Researcher: The target is a bacterial DUF493 domain-containing protein, and the site spans a helix, a loop and neighbouring strands.

Target sequence: MSNENDTQPFCHRKPDIEYPCEWEYRVIGTDQQALIAAIEQACASKNPDINLSNVSSKGKYVSMNVTVTVENEAIRNDIFNQLQQNEAVKMVI

Starting nanobody: QLQLVESGGGLVQAGGSMRLSCAASRNIDISLWGWHRQAPGKQRELVAKIYPFGTLYADSVKGRFTISRDNTKNTVYLQMNSLKVEDTAVYYCAARDRYTKAEYWGQGTQVTVSS

Predicted complex (target, then binder):
Amino acid sequence: MSNENDTQPFCHRKPDIEYPCEWEYRVIGTDQQALIAAIEQACASKNPDINLSNVSSKGKYVSMNVTVTVENEAIRNDIFNQLQQNEAVKMVI
Amino acid sequence: QLQLVESGGGLVQAGGSMRLSCAASRNIDISLWGWHRQAPGKQRELVAKIYPFGTLYADSVKGRFTISRDNTKNTVYLQMNSLKVEDTAVYYCAARDRYTKAEYWGQGTQVTVSS
């Protein structure tokens, strides 16, 4: 979703998602190795596909894209919550 | 069809070292290598993973095992030091194709650590 504020908020109705499906998270932090560990812990046996997507100027922040197959909404939300609660993760989208 | 071939396994005394190798049969762009192991009567567990940007180790092997790769040989290695009887298992190599996301597994190599 664009971060520009010139568009109205889109309707945030939950789309009809057929499970299992691939879901993508963006995970941001300051310690690359700790981010990898946090992602692997949250996704455990689901074998996530992790890619380095961005490093901020001066290298302070690291952004990673995480793609994982989720079996249902509860698991999708559980992964999000585990990432959000991890001290290494500054933001998860 | 990509095949992964493990080598280097065998019998070693506790406290010893061993290096496993796993070679891909074709030159493809691999985004993730991993080593897993399965001890008798136990579920397969992750040992180590190597990404282009970092590595991950299971807690049980941190400081003792090192994963590395040689892109020119399409090969991943697992250097195992300070081996324990508990490290006895069949070790499996895994690889993920960067573009297709297909995952490949080797047939496994036995590592036996004797006291």

Modeller: Whether binding rises or falls at each step comes from computation, as do the structures, and no measurement confirms either. Numbering runs sequentially along each chain, without an antibody scheme. Each substitution is made in the template, the best design so far, and compared with it.

Researcher: The binder's R96, in CDR3, forms a salt bridge with target D49 and hydrogen bonds with N47 and the backbone of N47 and P48. What does R96P do?

Modeller: It is predicted to destabilize the complex, and no reliable pose emerges. Proline has neither a charge nor a hydrogen-bond donor, so it probably cannot replace those links.

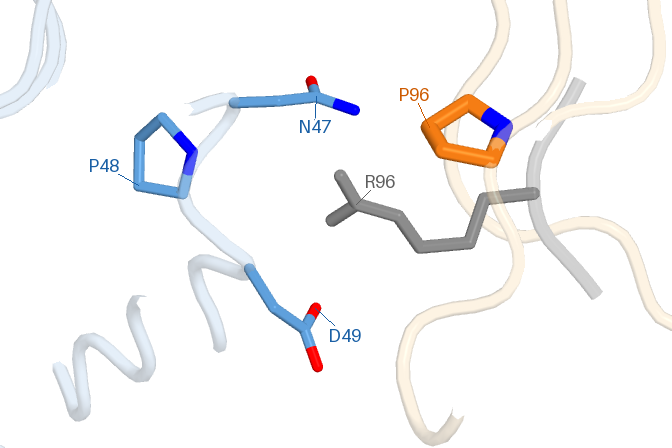
R96P overlaid on the template's pose near target N47, P48 and D49, with the old side chain gray, the new one orange and target residues blue. The close-ups each come from a single predicted structure, whose polar contacts are dashed; the text follows the consensus of the predictions, so the two can differ.

Researcher: And R96K, facing the same target residues?

Modeller: It scores level with the template, so arginine stays. Lysine keeps the hydrogen bonds to N47 and P48 but loses D49, suggesting that this salt bridge is dispensable.

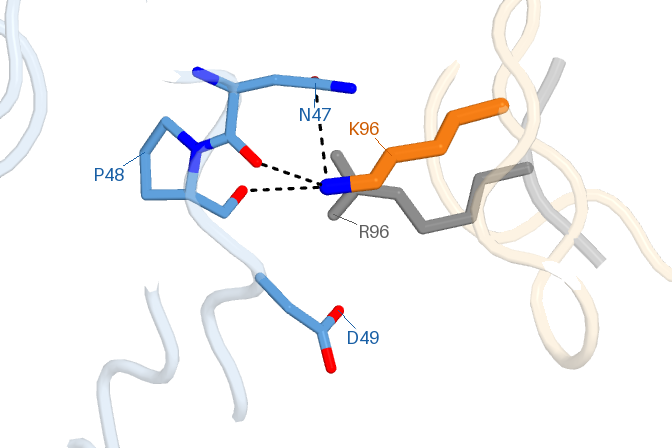
R96K beside target N47, P48 and D49.

Researcher: What if R96I puts a branched hydrocarbon among those polar partners?

Modeller: Computed binding goes down, and the binder's placement is uncertain. This template seems to need a donor here for the target's loop.

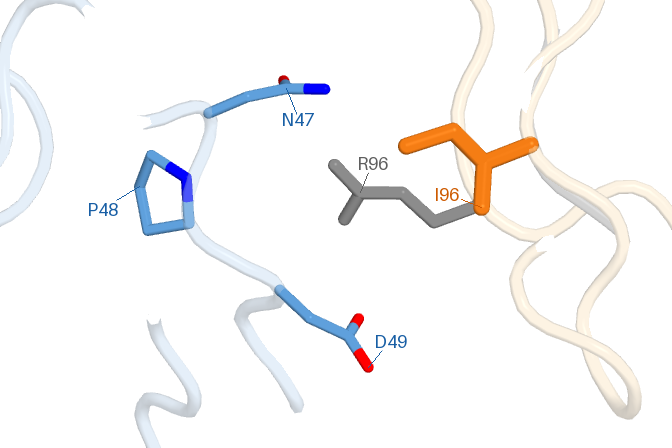
R96I overlaid on the template's pose near target N47, P48 and D49.

Researcher: In CDR2, K49 makes a salt bridge with target E40 and a hydrogen bond to N47. How does K49N fare?

Modeller: It scores below the template, without a dependable pose. Asparagine is shorter and neutral, so losing the charge pair with the helix is a likely cost.

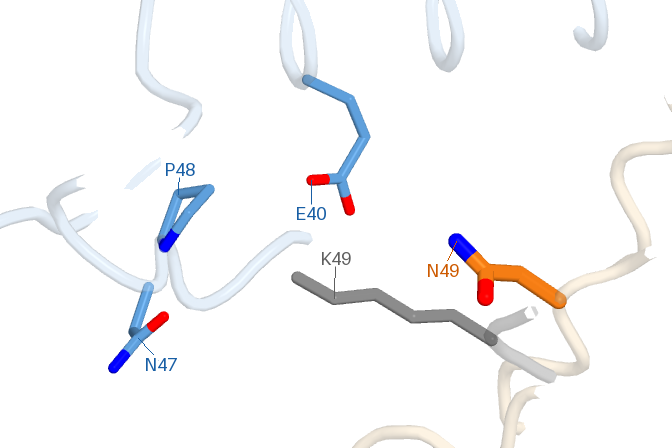
K49N with target E40, N47 and P48.

Researcher: Nearby, the binder's Y51 rests against target I36 and I50 and hydrogen bonds to E40. What about Y51K?

Modeller: That is expected to reduce affinity. Its contacts are unresolved, but although lysine could pair with E40, it probably covers the two isoleucines less well than a ring.

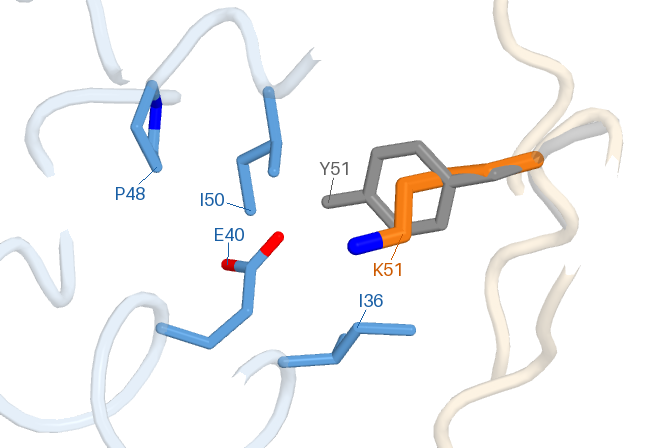
Y51K overlaid on the template's pose near target I36, E40 and I50.

Researcher: Y51F keeps the ring and removes the hydroxyl that reaches target E40. What happens?

Modeller: Computed binding falls, and no clear arrangement emerges. Both replacements lack the hydroxyl, which suggests that tyrosine's hydrogen bond matters alongside its ring.

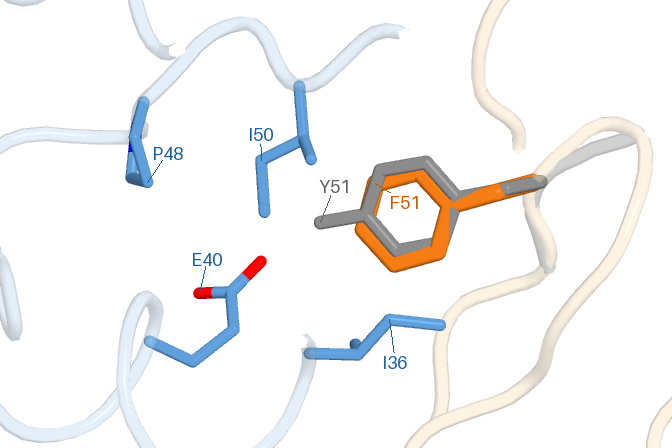
Y51F overlaid on the template's pose near target I36, E40 and I50.

Researcher: L56, also in CDR2, lies against A37 and E40 on the target's helix. What follows from L56H?

Modeller: It is predicted to destabilize the complex. The pose is too uncertain to read, but a flat, polar ring may fit this surface less well than leucine.

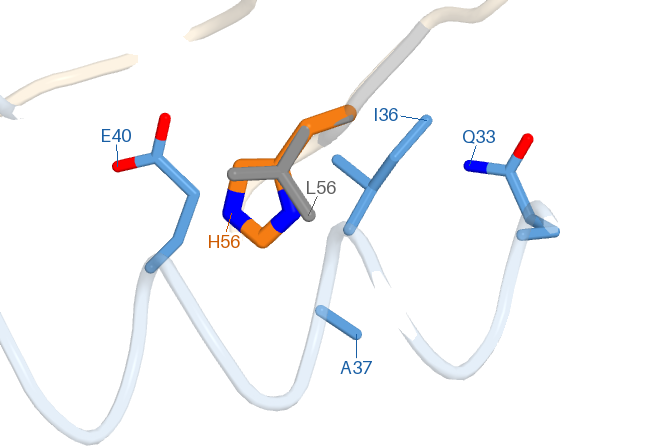
L56H overlaid on the template's pose near target I36, A37 and E40.

Researcher: And L56K, at that same contact with target A37 and E40?

Modeller: It scores below the template, with no settled placement. Any attraction to E40 apparently fails to repay the loss of leucine's nonpolar packing.

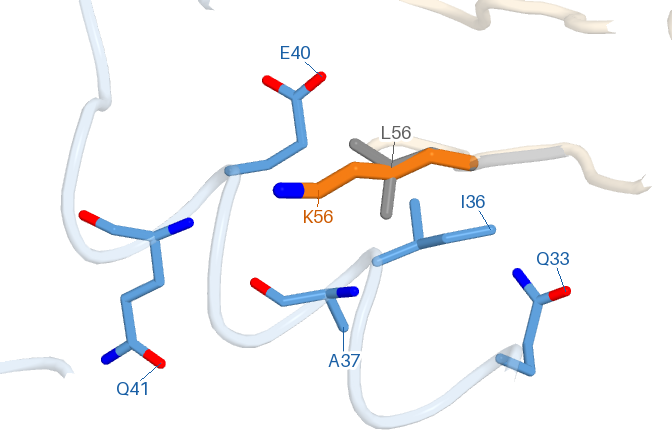
L56K overlaid on the template's pose near target A37, E40 and Q41.

Researcher: In CDR1, L32 only grazes target N47. What does L32N do?

Modeller: Computed binding goes up, and this becomes the template. N32 hydrogen bonds to the backbone of target I50, and the binder repositions. Its S31 now bonds to target D49, its R44 bonds to the S45 backbone, and its L46 meets E40. Meanwhile binder R96 loses its D49 salt bridge and its bonds to the N47 side chain and P48 backbone. A small amide probably suits the strand's available backbone, though the rearranged contacts may contribute.

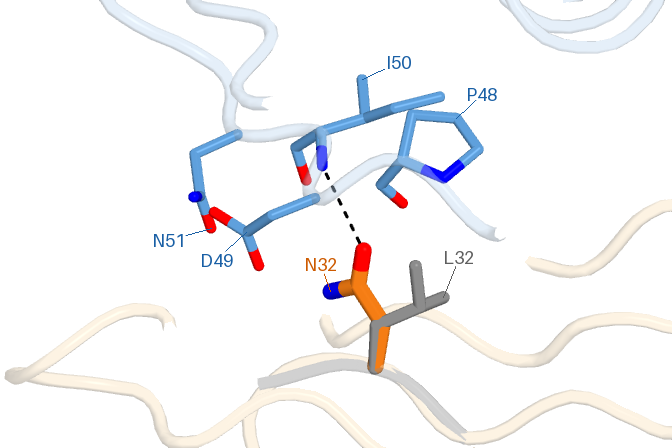
L32N near target D49, I50 and N51, with the old binder laid onto the new pose.

Researcher: P52 in CDR2 has no lasting contact with the target. How does P52D compare?

Modeller: It is expected to enhance affinity and is carried forward with N32. D52 only brushes target N51, while binder N32 gains packing against target D49 and binder K101 loses it. These contacts do not clearly explain the gain.

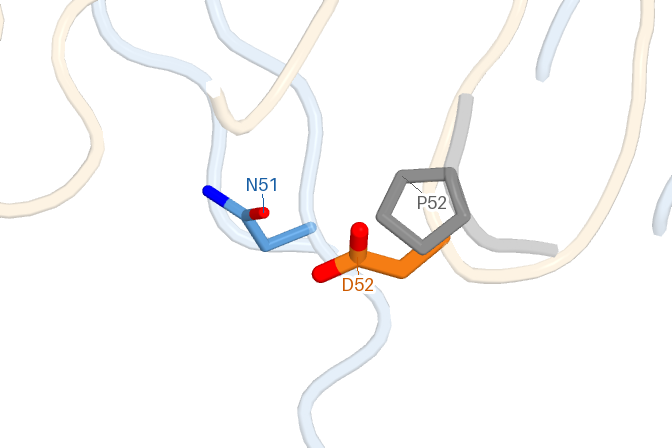
P52D beside target N51.

Researcher: Its neighbour F53 nestles among target Q32, I36, I50, N51, L52 and M64, with a backbone hydrogen bond to Q32. What about F53T?

Modeller: That scores far below the template and yields no trustworthy pose. Threonine is probably too small and polar to fill this largely hydrophobic patch.

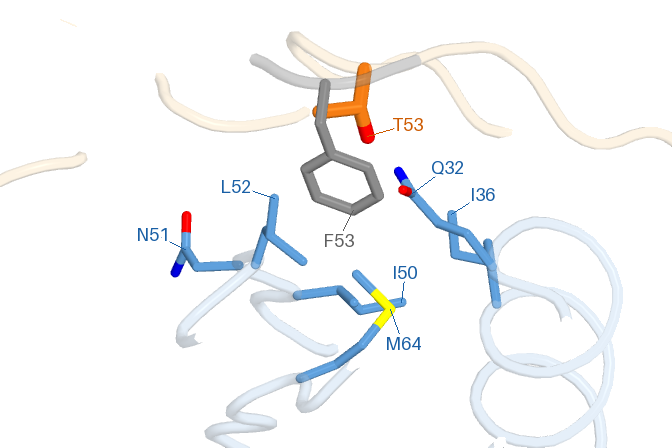
F53T among target Q32, I36, I50, N51, L52 and M64.

Researcher: The binder's N32 touches target D49 and bonds to the I50 backbone. What happens when N32L restores leucine?

Modeller: Computed binding drops sharply. Leucine finds no steady partner, and the binder shifts. Its R96 regains the target's P48 backbone, but its S31, L46 and K49 lose their links to D49, E40 and N47, respectively. Asparagine appears to hold the favoured orientation.

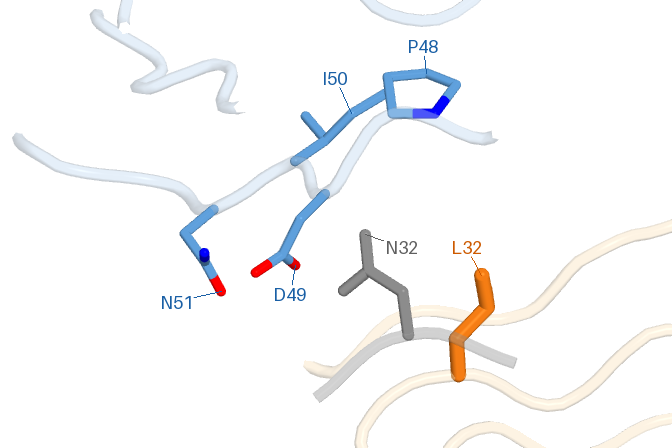
N32L with target P48, D49, I50 and N51.

Researcher: And N32E, replacing that same amide beside target D49 and I50?

Modeller: It is predicted to destabilize the complex strongly, leaving the pose undefined. Glutamate's side chain cannot donate a hydrogen bond as asparagine does, and D49 may repel it.

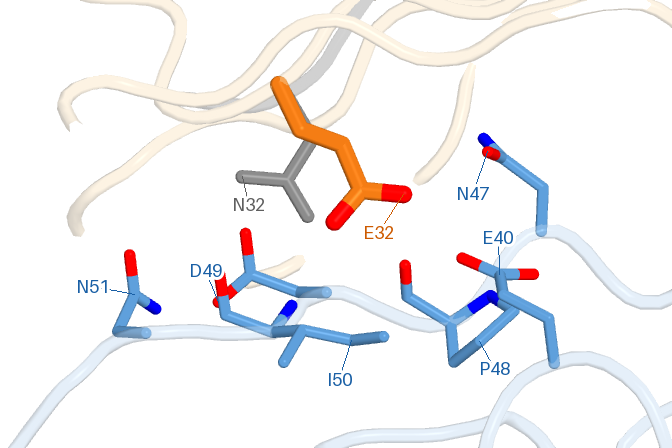
N32E overlaid on the template's pose near target N47, D49 and I50.

Researcher: In the current template, binder R96 forms a salt bridge with target E22, bonds to the N47 backbone and leans on D49. What does R96P do here?

Modeller: It is predicted to stabilize the complex and joins the template. P96 sits against target D49. Binder N32 adds hydrogen bonds to target N47 and D49 and packing with I50, while binder S31 loses its bond to D49. The same substitution lowers computed binding in the starting design. With N32 and D52 present, arginine has already given up several original bonds, so it may be cheaper to replace, and compact proline may let N32 settle closer.

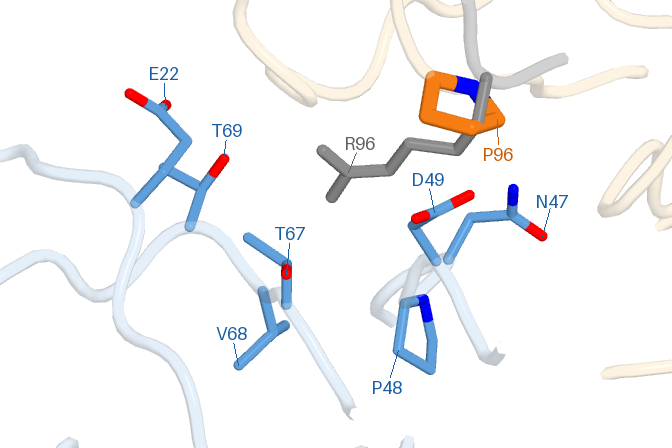
R96P with target E22, N47, P48 and D49.

Researcher: Binder L56 now contacts target I36 and E40. How does L56N fare?

Modeller: It is expected to reduce affinity greatly, and its placement is unreliable. All three replacements are more polar than leucine, which points to a need for nonpolar contact with the helix.

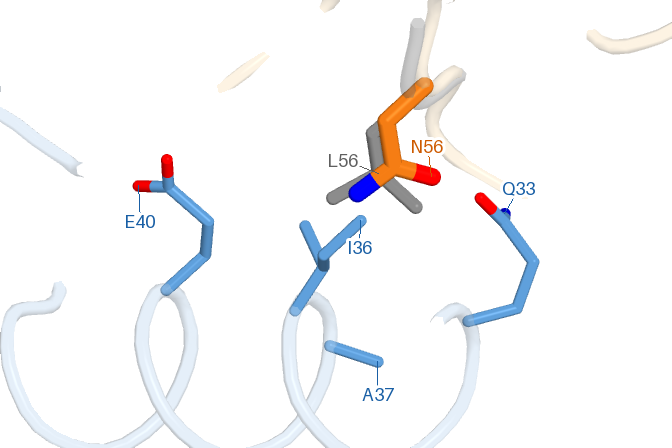
L56N overlaid on the template's pose near target I36, A37 and E40.

Researcher: A95 in CDR3 makes only glancing contact with target N47. What comes of A95I?

Modeller: Computed binding is essentially unchanged, so alanine stays. Isoleucine hardly reaches N47 either. Binder R98 gains a salt bridge to target D49 and a hydrogen bond to N51, while binder K101 lets go of D49 and T67, so the changes may cancel.

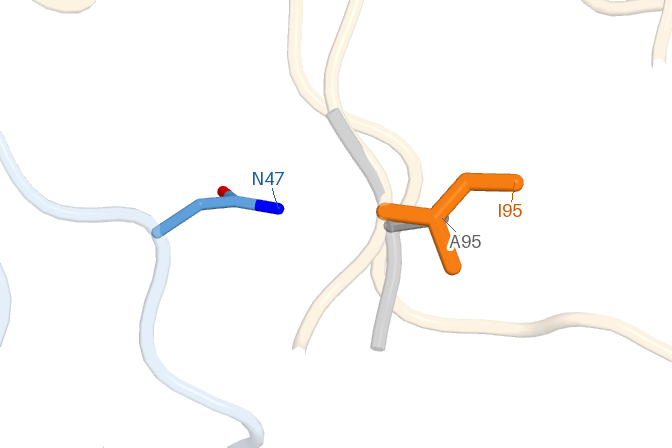
A95I beside target N47.

Researcher: Binder N32 now engages target D49 and I50 through packing and hydrogen bonds, and its backbone bonds to N47. What about N32I?

Modeller: It scores far below the template, with no convincing pose. Like leucine, isoleucine lacks the amide that seems to secure this strand.

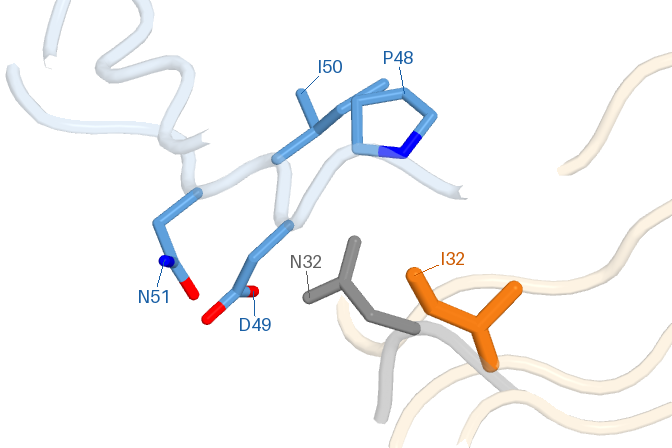
N32I with target P48, D49, I50 and N51.

Researcher: Which design is best overall?

Modeller: The one carrying L32N, P52D and R96P. It scores far above the start, and its predicted interface is moderately confident.

Final sequence: QLQLVESGGGLVQAGGSMRLSCAASRNIDISNWGWHRQAPGKQRELVAKIYDFGTLYADSVKGRFTISRDNTKNTVYLQMNSLKVEDTAVYYCAAPDRYTKAEYWGQGTQVTVSS

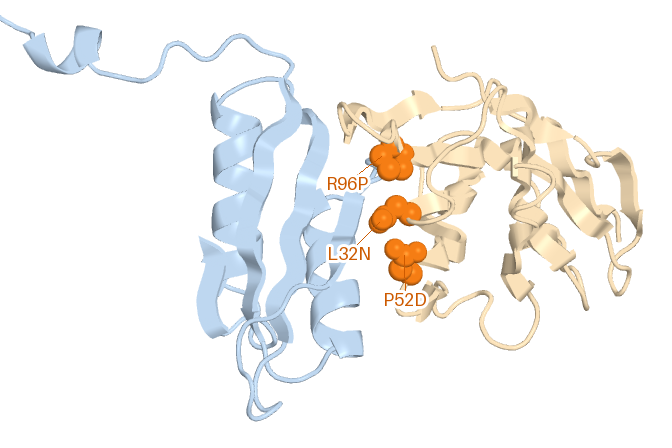
The whole final complex, with the target pale blue, the binder pale orange and side chains that differ from the start as orange spheres.

Researcher: What does this target want from a binder?

Modeller: The predictions favor a hydrophobic CDR2 face over target I36 and I50, with a large aromatic at binder position 53, tyrosine with its hydroxyl at 51 and leucine at 56. Beside them, a positive K49 pairs with target E40. In CDR1, they favor asparagine at 32, bonding to target D49 and the I50 backbone. Aspartate at binder position 52 helps for unclear reasons. Framework residues H36, R44, L46 and W105 also touch the target, though no step tests them.

Binder position 96 depends on context: a long, positive donor suits the starting pose, while proline is preferred once N32 and D52 are present. The predictions argue against shrinking F53 to threonine, removing the Y51 hydroxyl or the K49 charge, placing polar side chains at 56, or putting hydrophobic or acidic ones at 32.